Reshaping a minibinder against a Dyadobacter lipocalin-like protein

The starting design is an 84-residue helical minibinder that lies across the strands of its target, a lipocalin-like domain-containing protein from Dyadobacter. All structures and binding outcomes here are computed predictions, untested by experiment.

Target sequence: MRKLFVLCLIVLFTSCKDKDNSSTPEPDYAPEFAGTYSTTTVAGIETTVQDWVVTNTDKNILAIDYTKSIKITTSGTTLTAVQIRKLKDVKVTSADSFTINEVVDVEQTTQGALTQKLEGTAAKITNASGTPQINVTIKFTNSGGGAPTEEYLEFKKK

Starting design: SLEEIEKEMVRMMIEFFLQYAMLELDVTEEDVEEFMKELDEVAAEEYGMSEEDRKEFMKKMRKEFDKMLKEFRAIQARKRRRSQ

Backbone model:
Amino acid sequence: MRKLFVLCLIVLFTSCKDKDNSSTPEPDYAPEFAGTYSTTTVAGIETTVQDWVVTNTDKNILAIDYTKSIKITTSGTTLTAVQIRKLKDVKVTSADSFTINEVVDVEQTTQGALTQKLEGTAAKITNASGTPQINVTIKFTNSGGGAPTEEYLEFKKK
Amino acid sequence: SLEEIEKEMVRMMIEFFLQYAMLELDVTEEDVEEFMKELDEVAAEEYGMSEEDRKEFMKKMRKEFDKMLKEFRAIQARKRRRSQ
């Protein structure tokens, strides 16, 4: 005869979890952010295209593949450099917000190693055209020193 | 040809600004003078330009570089204001 192992396990798991957890389980909002987003800034000779590929990887956790393409054009000559930042621990804080607080190694096409801390807050909205959009402010701090820089970006869903 | 040398110098200028943009660095006056010296050395050593020809050529290159530098610094200043 098998003992009442299955019944005891069910009761023990249910009882322990219910008694040990006094708060209502938080919903998983991470799927709300998944998708591909882009923003483009033109300033004089410099065009910057920033692309995000956002995936939900765990409950209220996002991964973001962040590609920044910097293009300089003058006198009919154009060169492009690419930076890639892979964010892996982006914390969703609500149905329409998340925070960034990670140190990343920046992959670059033309330069040596760069390590940065990214700190930011993001809000998801529906823009005037009815398109989902993530508005984010990100502070970038180079590990080698120097003053932090900050960007406000409006990432429109593709 | 002189056109090909000019195109290469412009390419080197664009690479200079891309490097500073990617590293999020400011361009100092010392950086400018060092870079212009490097361009003059390339004109002399890799392209065999005489000192006389380089004087006028490098004046032209400096004017192009200064135009790009002004635009680059304006971009950096806008980023600084927004990061307040």

On binder helix 1, I14 and L18 cover a largely hydrophobic patch made of target I70, I72, T74, T77, L79 and A81. Further along, binder M22 and L23 make backbone hydrogen bonds to target Q83 and N142. Helix 3 brings M68, E71 and I75 against the target stretch from A43 to E46. This design is the first running best, and a candidate's substitutions are carried forward only if it outranks the running best.

1. I14P/S83D changes binder I14, which rests on target I72, T74, T77 and L79, and S83, which meets target E150 from the end of helix 3. Predicted binding is far weaker, and the binder cannot be placed reliably. Proline probably distorts helix 1 where it meets the target, although S83D may contribute.

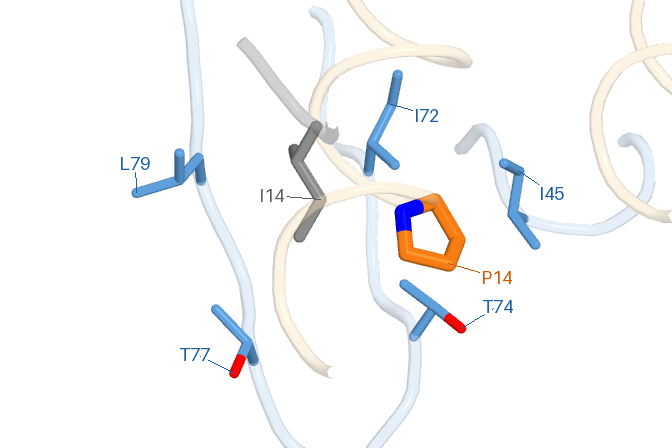
I14P laid onto the earlier design's pose near target I72, T74, T77 and L79, with the old side chain gray, the new one orange and target residues blue. Here and below, any dashes link polar atoms that lie close in one sampled model; the description keeps to bonds found in a majority of the models.

2. Q19N/M68H shortens the helix 1 glutamine beside target Q111 and replaces the helix 3 methionine lying against target I45 and T74. The candidate ranks worse, with an uncertain position on the target. Asparagine may lack the reach, and histidine may fit less readily than flexible, nonpolar methionine.

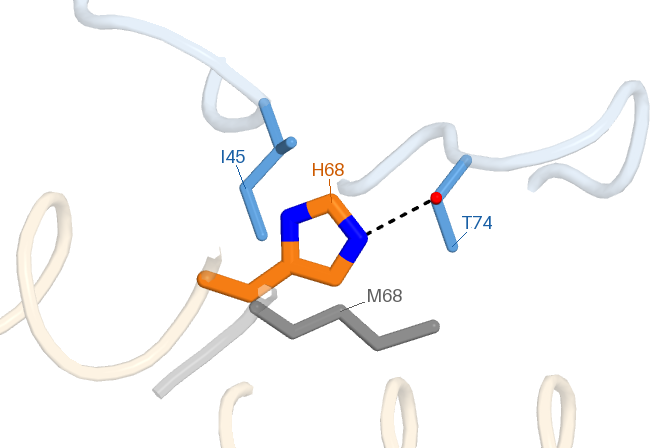
M68H beside target I45 and T74.

3. Q19E/K79L puts a negative charge on the binder's contact with target Q111 and removes a helix 3 lysine close to the like-charged target K68. The modelled interface deteriorates sharply, leaving no dependable arrangement. Any relief of repulsion seems outweighed by the new acid, the loss of the lysine, or both.

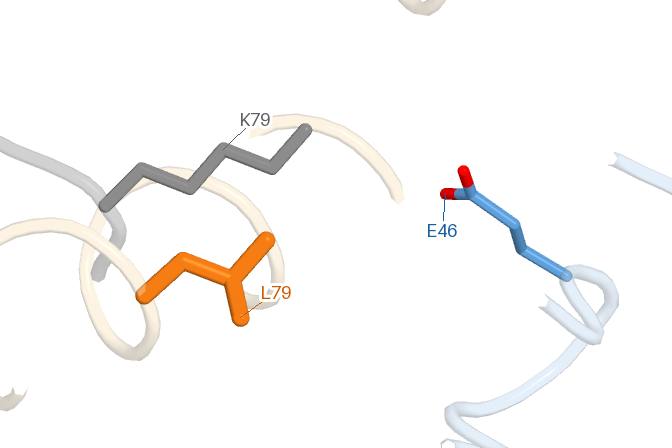
K79L shown with target E46.

4. M68L/E71L places two leucines on helix 3, where M68 touches target I45 and T74 and E71 hydrogen-bonds to the backbone of target I45. Predicted binding is weaker, and no clear docking emerges. Leucine's side chain cannot accept a hydrogen bond, which is one plausible cost.

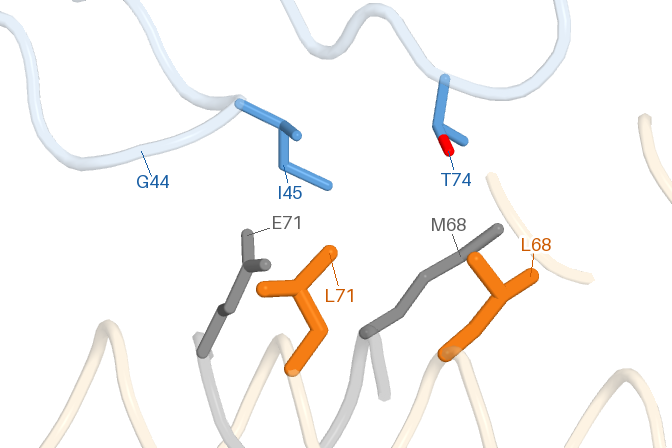
M68L and E71L near target G44, I45 and T74.

5. L18F/A21Q enlarges two helix 1 residues: L18, which covers target I70, I72, L79 and A81, and A21, which touches target I70. The candidate ranks about the same and is not carried forward. F18 keeps the leucine's partners and adds target T80, while Q21 trades target I70 for a hydrogen bond to target E46. Binder V10 and M22 also gain contacts, so a more extensive interface need not rank better.

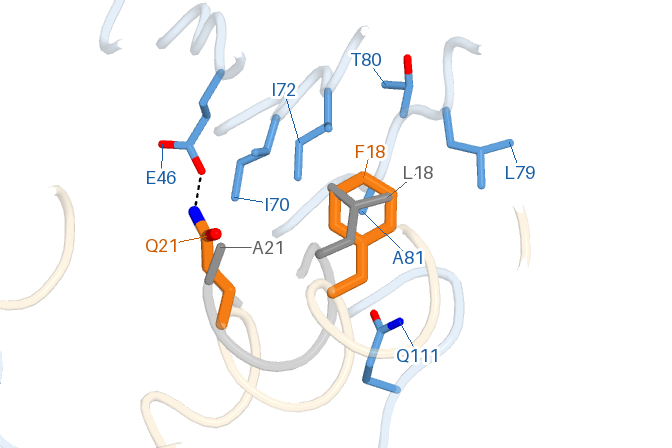
L18F and A21Q among target E46, I70, I72, L79, T80 and A81.

6. L18S/I75V makes the leucine on the hydrophobic patch small and polar, and trims the helix 3 isoleucine that meets target A43 and E46. The result ranks far worse and has no convincing placement. Serine probably covers the patch poorly, but this pair cannot separate the two effects.

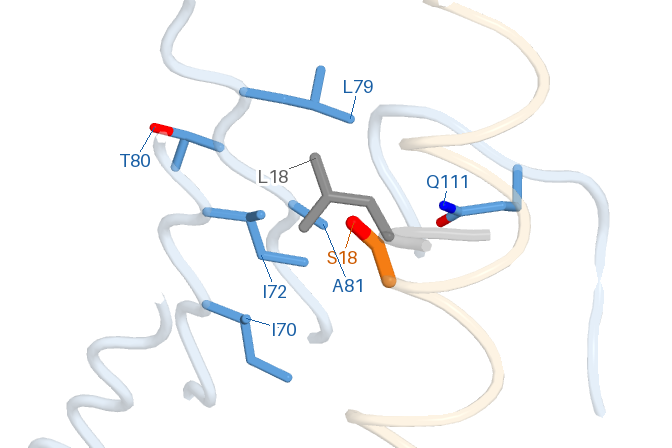
L18S facing target I70, I72, L79 and A81.

7. L18A alone cuts back the side chain spanning target I70, I72, L79 and A81. Predicted binding is much weaker, with no trustworthy model of the complex. Since alanine is nonpolar and suits a helix, the likely cause is the loss of hydrophobic bulk.

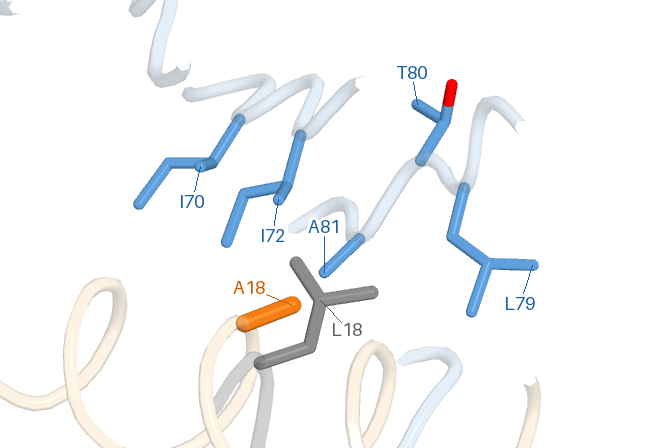
L18A over target I70, I72, L79 and A81.

8. V10S/R11M alters the early part of helix 1, where V10 grazes target T74 and R11 leans on target L79. The modelled interface deteriorates, and the binder's position becomes doubtful. Serine may give up useful nonpolar surface at the rim of the patch, though the methionine's role is unresolved.

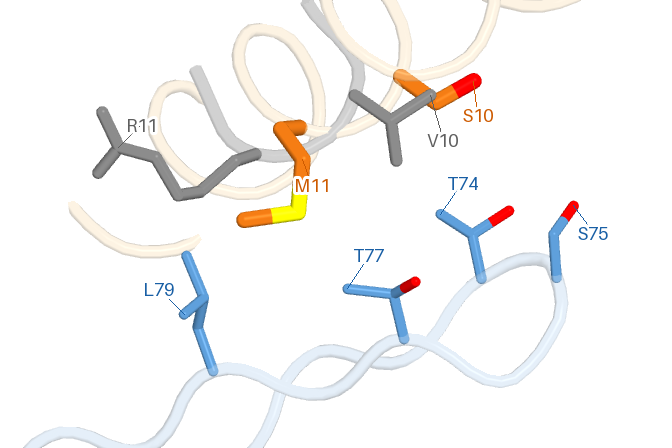
V10S and R11M near target T74, S75, T77 and L79.

9. E71V/I75Y replaces the glutamate bonded to the backbone of target I45 and the isoleucine next to target A43 and E46. This candidate ranks far worse, without a reliable fit. Valine cannot make the side-chain hydrogen bond, and tyrosine may be too large so near the target backbone.

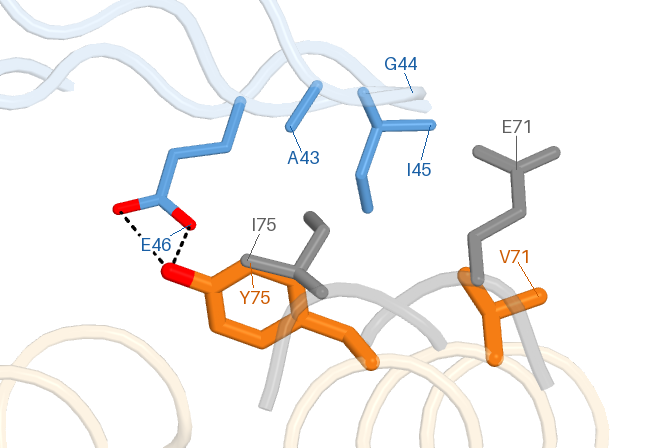
E71V and I75Y along target A43, G44, I45 and E46.

10. V10I/R11E enlarges the valine that skims target T74 and reverses the charge of the residue against target L79. Predicted binding is stronger, and this becomes the running best. I10 only brushes target T74, S75 and T77, and E11 lightly meets target T77 and L79, while binder E71 now nestles against target I45. These small changes do not clearly explain the gain.

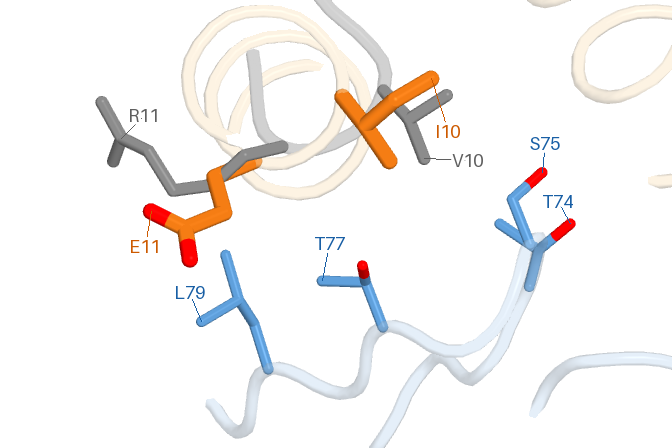
V10I and R11E near target T74, S75, T77 and L79.

11. I14E/E15A puts an acid in place of the isoleucine on target I72, T74, T77 and L79, and shortens its neighbour, which also touches target L79. The modelled interface deteriorates severely, and no credible docking remains. Burying a charge against nonpolar side chains is the likeliest problem, although E15A may add to it.

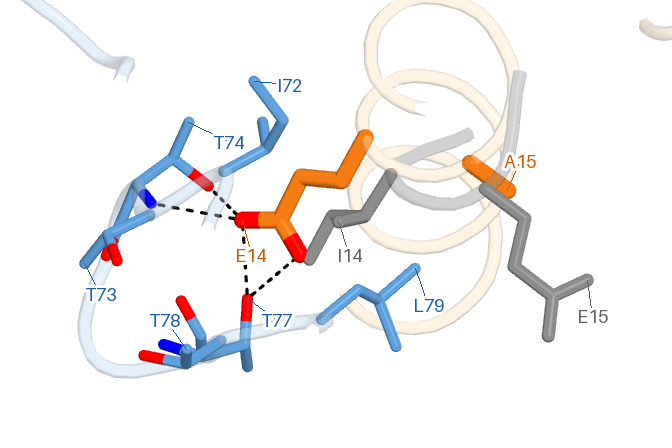
I14E and E15A beside target I72, T74, T77 and L79.

12. I14V takes a single carbon from that same isoleucine, which reaches across target I72, T74, T77 and L79. The candidate ranks worse. Valine keeps the other partners but loses target T74, and binder Q19 parts from target Q111. Position 14 appears to need reach as well as hydrophobicity.

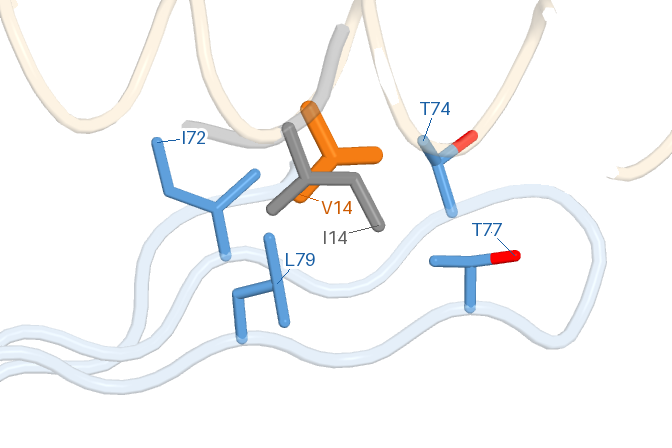
I14V with target I72, T74, T77 and L79.

13. I75S/R78E changes helix 3, where I75 sits against target A43 and E46 and R78 just reaches target A43. Predicted binding is far stronger, and both substitutions join the running best. Binder S75 hydrogen-bonds to the backbone of target A43 and I45, while E78 lies against target A43 and bonds to the backbone of target G44. Binder E71, F72 and K79 gain contacts with target T74, I72 and A43 respectively, as S83 leaves target E150. Together, the substitutions seem to satisfy exposed backbone groups and let helix 3 settle closer.

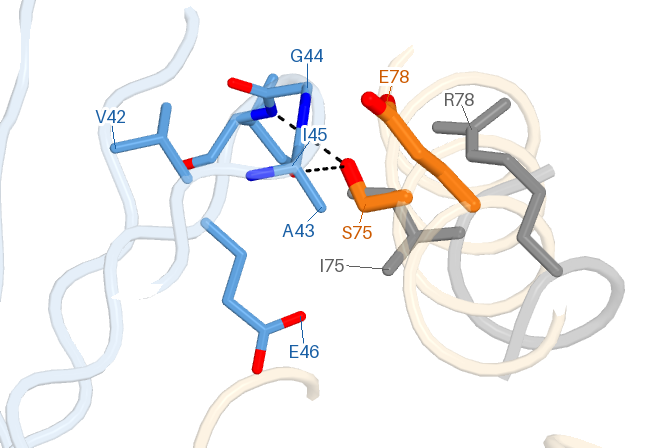
I75S and R78E along target V42, A43, G44, I45 and E46.

14. I10S/S75L replaces binder I10, in light contact with target S75 and T77, and the binder's own S75, bonded to the backbone of target A43 and I45. It ranks far worse, and the complex cannot be modelled with confidence. Leucine lacks serine's hydroxyl and probably crowds the target backbone, while I10S may carry a separate cost.

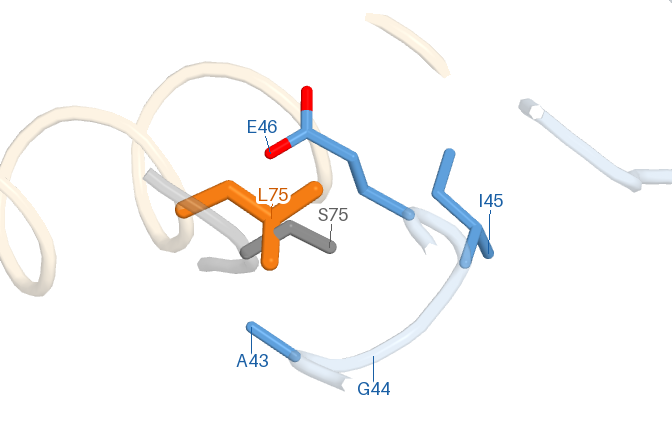
S75L beside target A43, G44, I45 and E46.

15. A21W/E71M swaps the alanine on target I70 for tryptophan and replaces the glutamate that now touches target I45 and hydrogen-bonds to target T74. Predicted binding is much weaker, with no settled placement. The large ring may not fit, and methionine is a poor substitute for a hydrogen-bonding carboxylate.

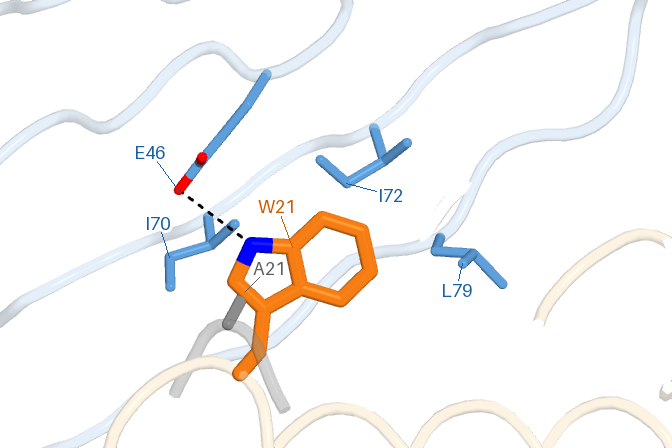
A21W near target E46, I70, I72 and L79.

16. F17S/L18F removes a helix 1 ring that grazes target I72 and adds one next door, where L18 covers target I70, I72, L79, T80 and A81. The modelled interface deteriorates. S17 makes no lasting contact, and F18 loses target L79 and T80. Binder A21 and M22 both leave target I70, and M22 also leaves target A81. Because phenylalanine at 18 is tolerated in candidate 5, the loss of F17 or the combination may be responsible.

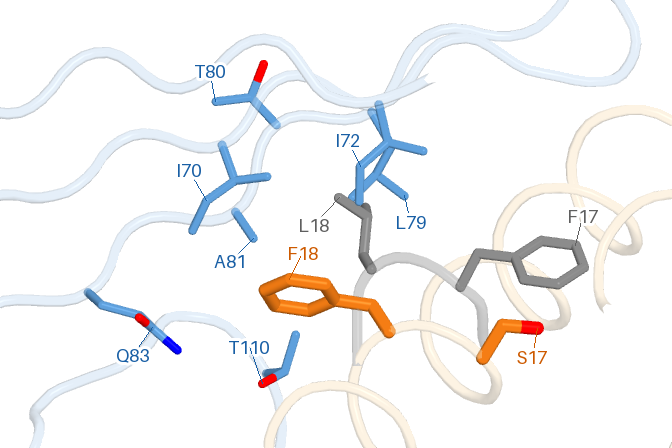
F17S and L18F among target I70, I72, L79, T80 and A81.

17. E24P changes the loop after helix 1, where the glutamate now forms a salt bridge with target K68 and a hydrogen bond with target T149, and lies near the like-charged target E151. The candidate ranks better and becomes the running best. P24 rests against target T149, binder M22 reaches target Q108, and L23 recovers its backbone hydrogen bond to target N142. Stiffening the loop and removing a repulsion may more than repay the lost polar contacts.

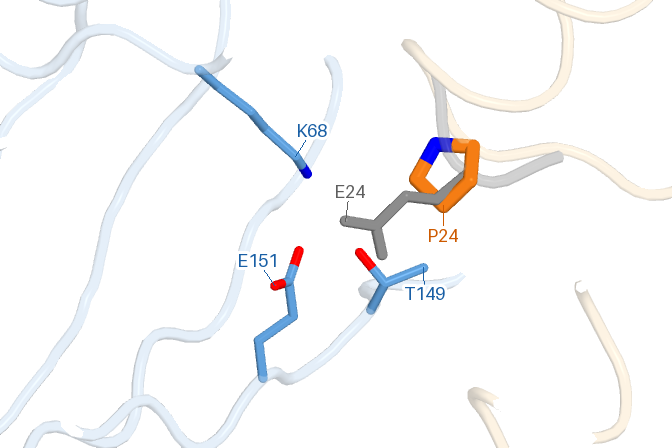
E24P with target K68, T149 and E151.

18. E78R/K79F restores the arginine where E78 touches target A43 and bonds to the backbone of target G44. It also replaces K79, which meets target A43 and forms a salt bridge with target E46. Predicted binding is weaker. R78 still touches target A43, and F79 spreads over target T41, A43 and E46, but both polar links are gone. The added nonpolar contact apparently cannot replace them.

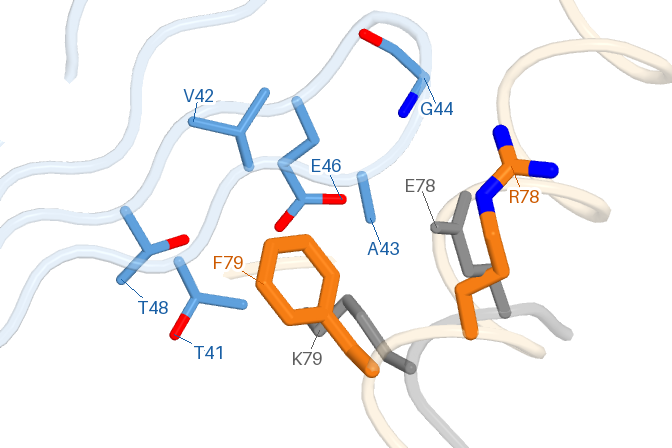
E78R and K79F near target T41, A43, G44 and E46.

The best design overall is candidate 17, which carries V10I/R11E/E24P/I75S/R78E. It ranks far better than the start, and its interface is predicted with confidence.

Final design: SLEEIEKEMIEMMIEFFLQYAMLPLDVTEEDVEEFMKELDEVAAEEYGMSEEDRKEFMKKMRKEFDKMLKEFRASQAEKRRRSQ

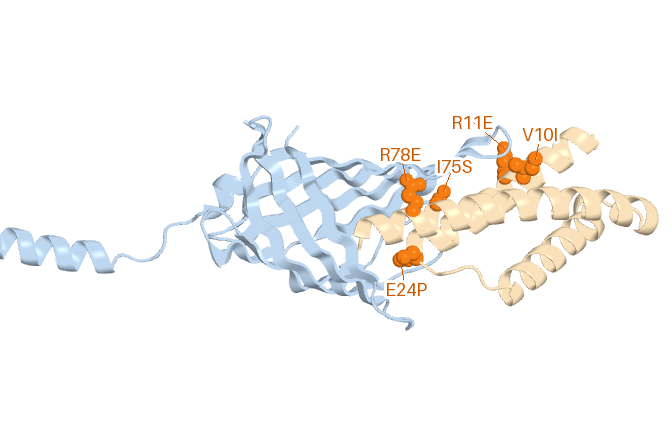
The whole final complex, with the target pale blue, the binder pale orange and the side chains that differ from the start as orange spheres.

The predictions favor a binder that offers hydrophobic side chains to one part of this target and hydrogen bonds to another. Over target I70, I72, L79 and A81, helix 1 does best with substantial nonpolar residues at 14 and 18, and shortening either one alone weakens predicted binding. A small A21 and a long, flexible M22 extend that cover, with I10 and E11 favored as a pair at the rim. Proline suits loop position 24, next to the backbone hydrogen bonds to target Q83 and N142.

Along target A43 to E46, the predictions favor polar residues on helix 3: a small serine at 75 and a glutamate at 78 to pair with the target backbone, a lysine at 79 opposite target E46, and a glutamate at 71 bonded to nearby target T74. This evidence comes from paired substitutions, so each residue's share is uncertain. With the same caution, the predictions argue against proline or charge at 14, serine at 10 or 18, tryptophan at 21, bulky residues at 75, and trading the polar contacts of helix 3 for hydrophobic ones.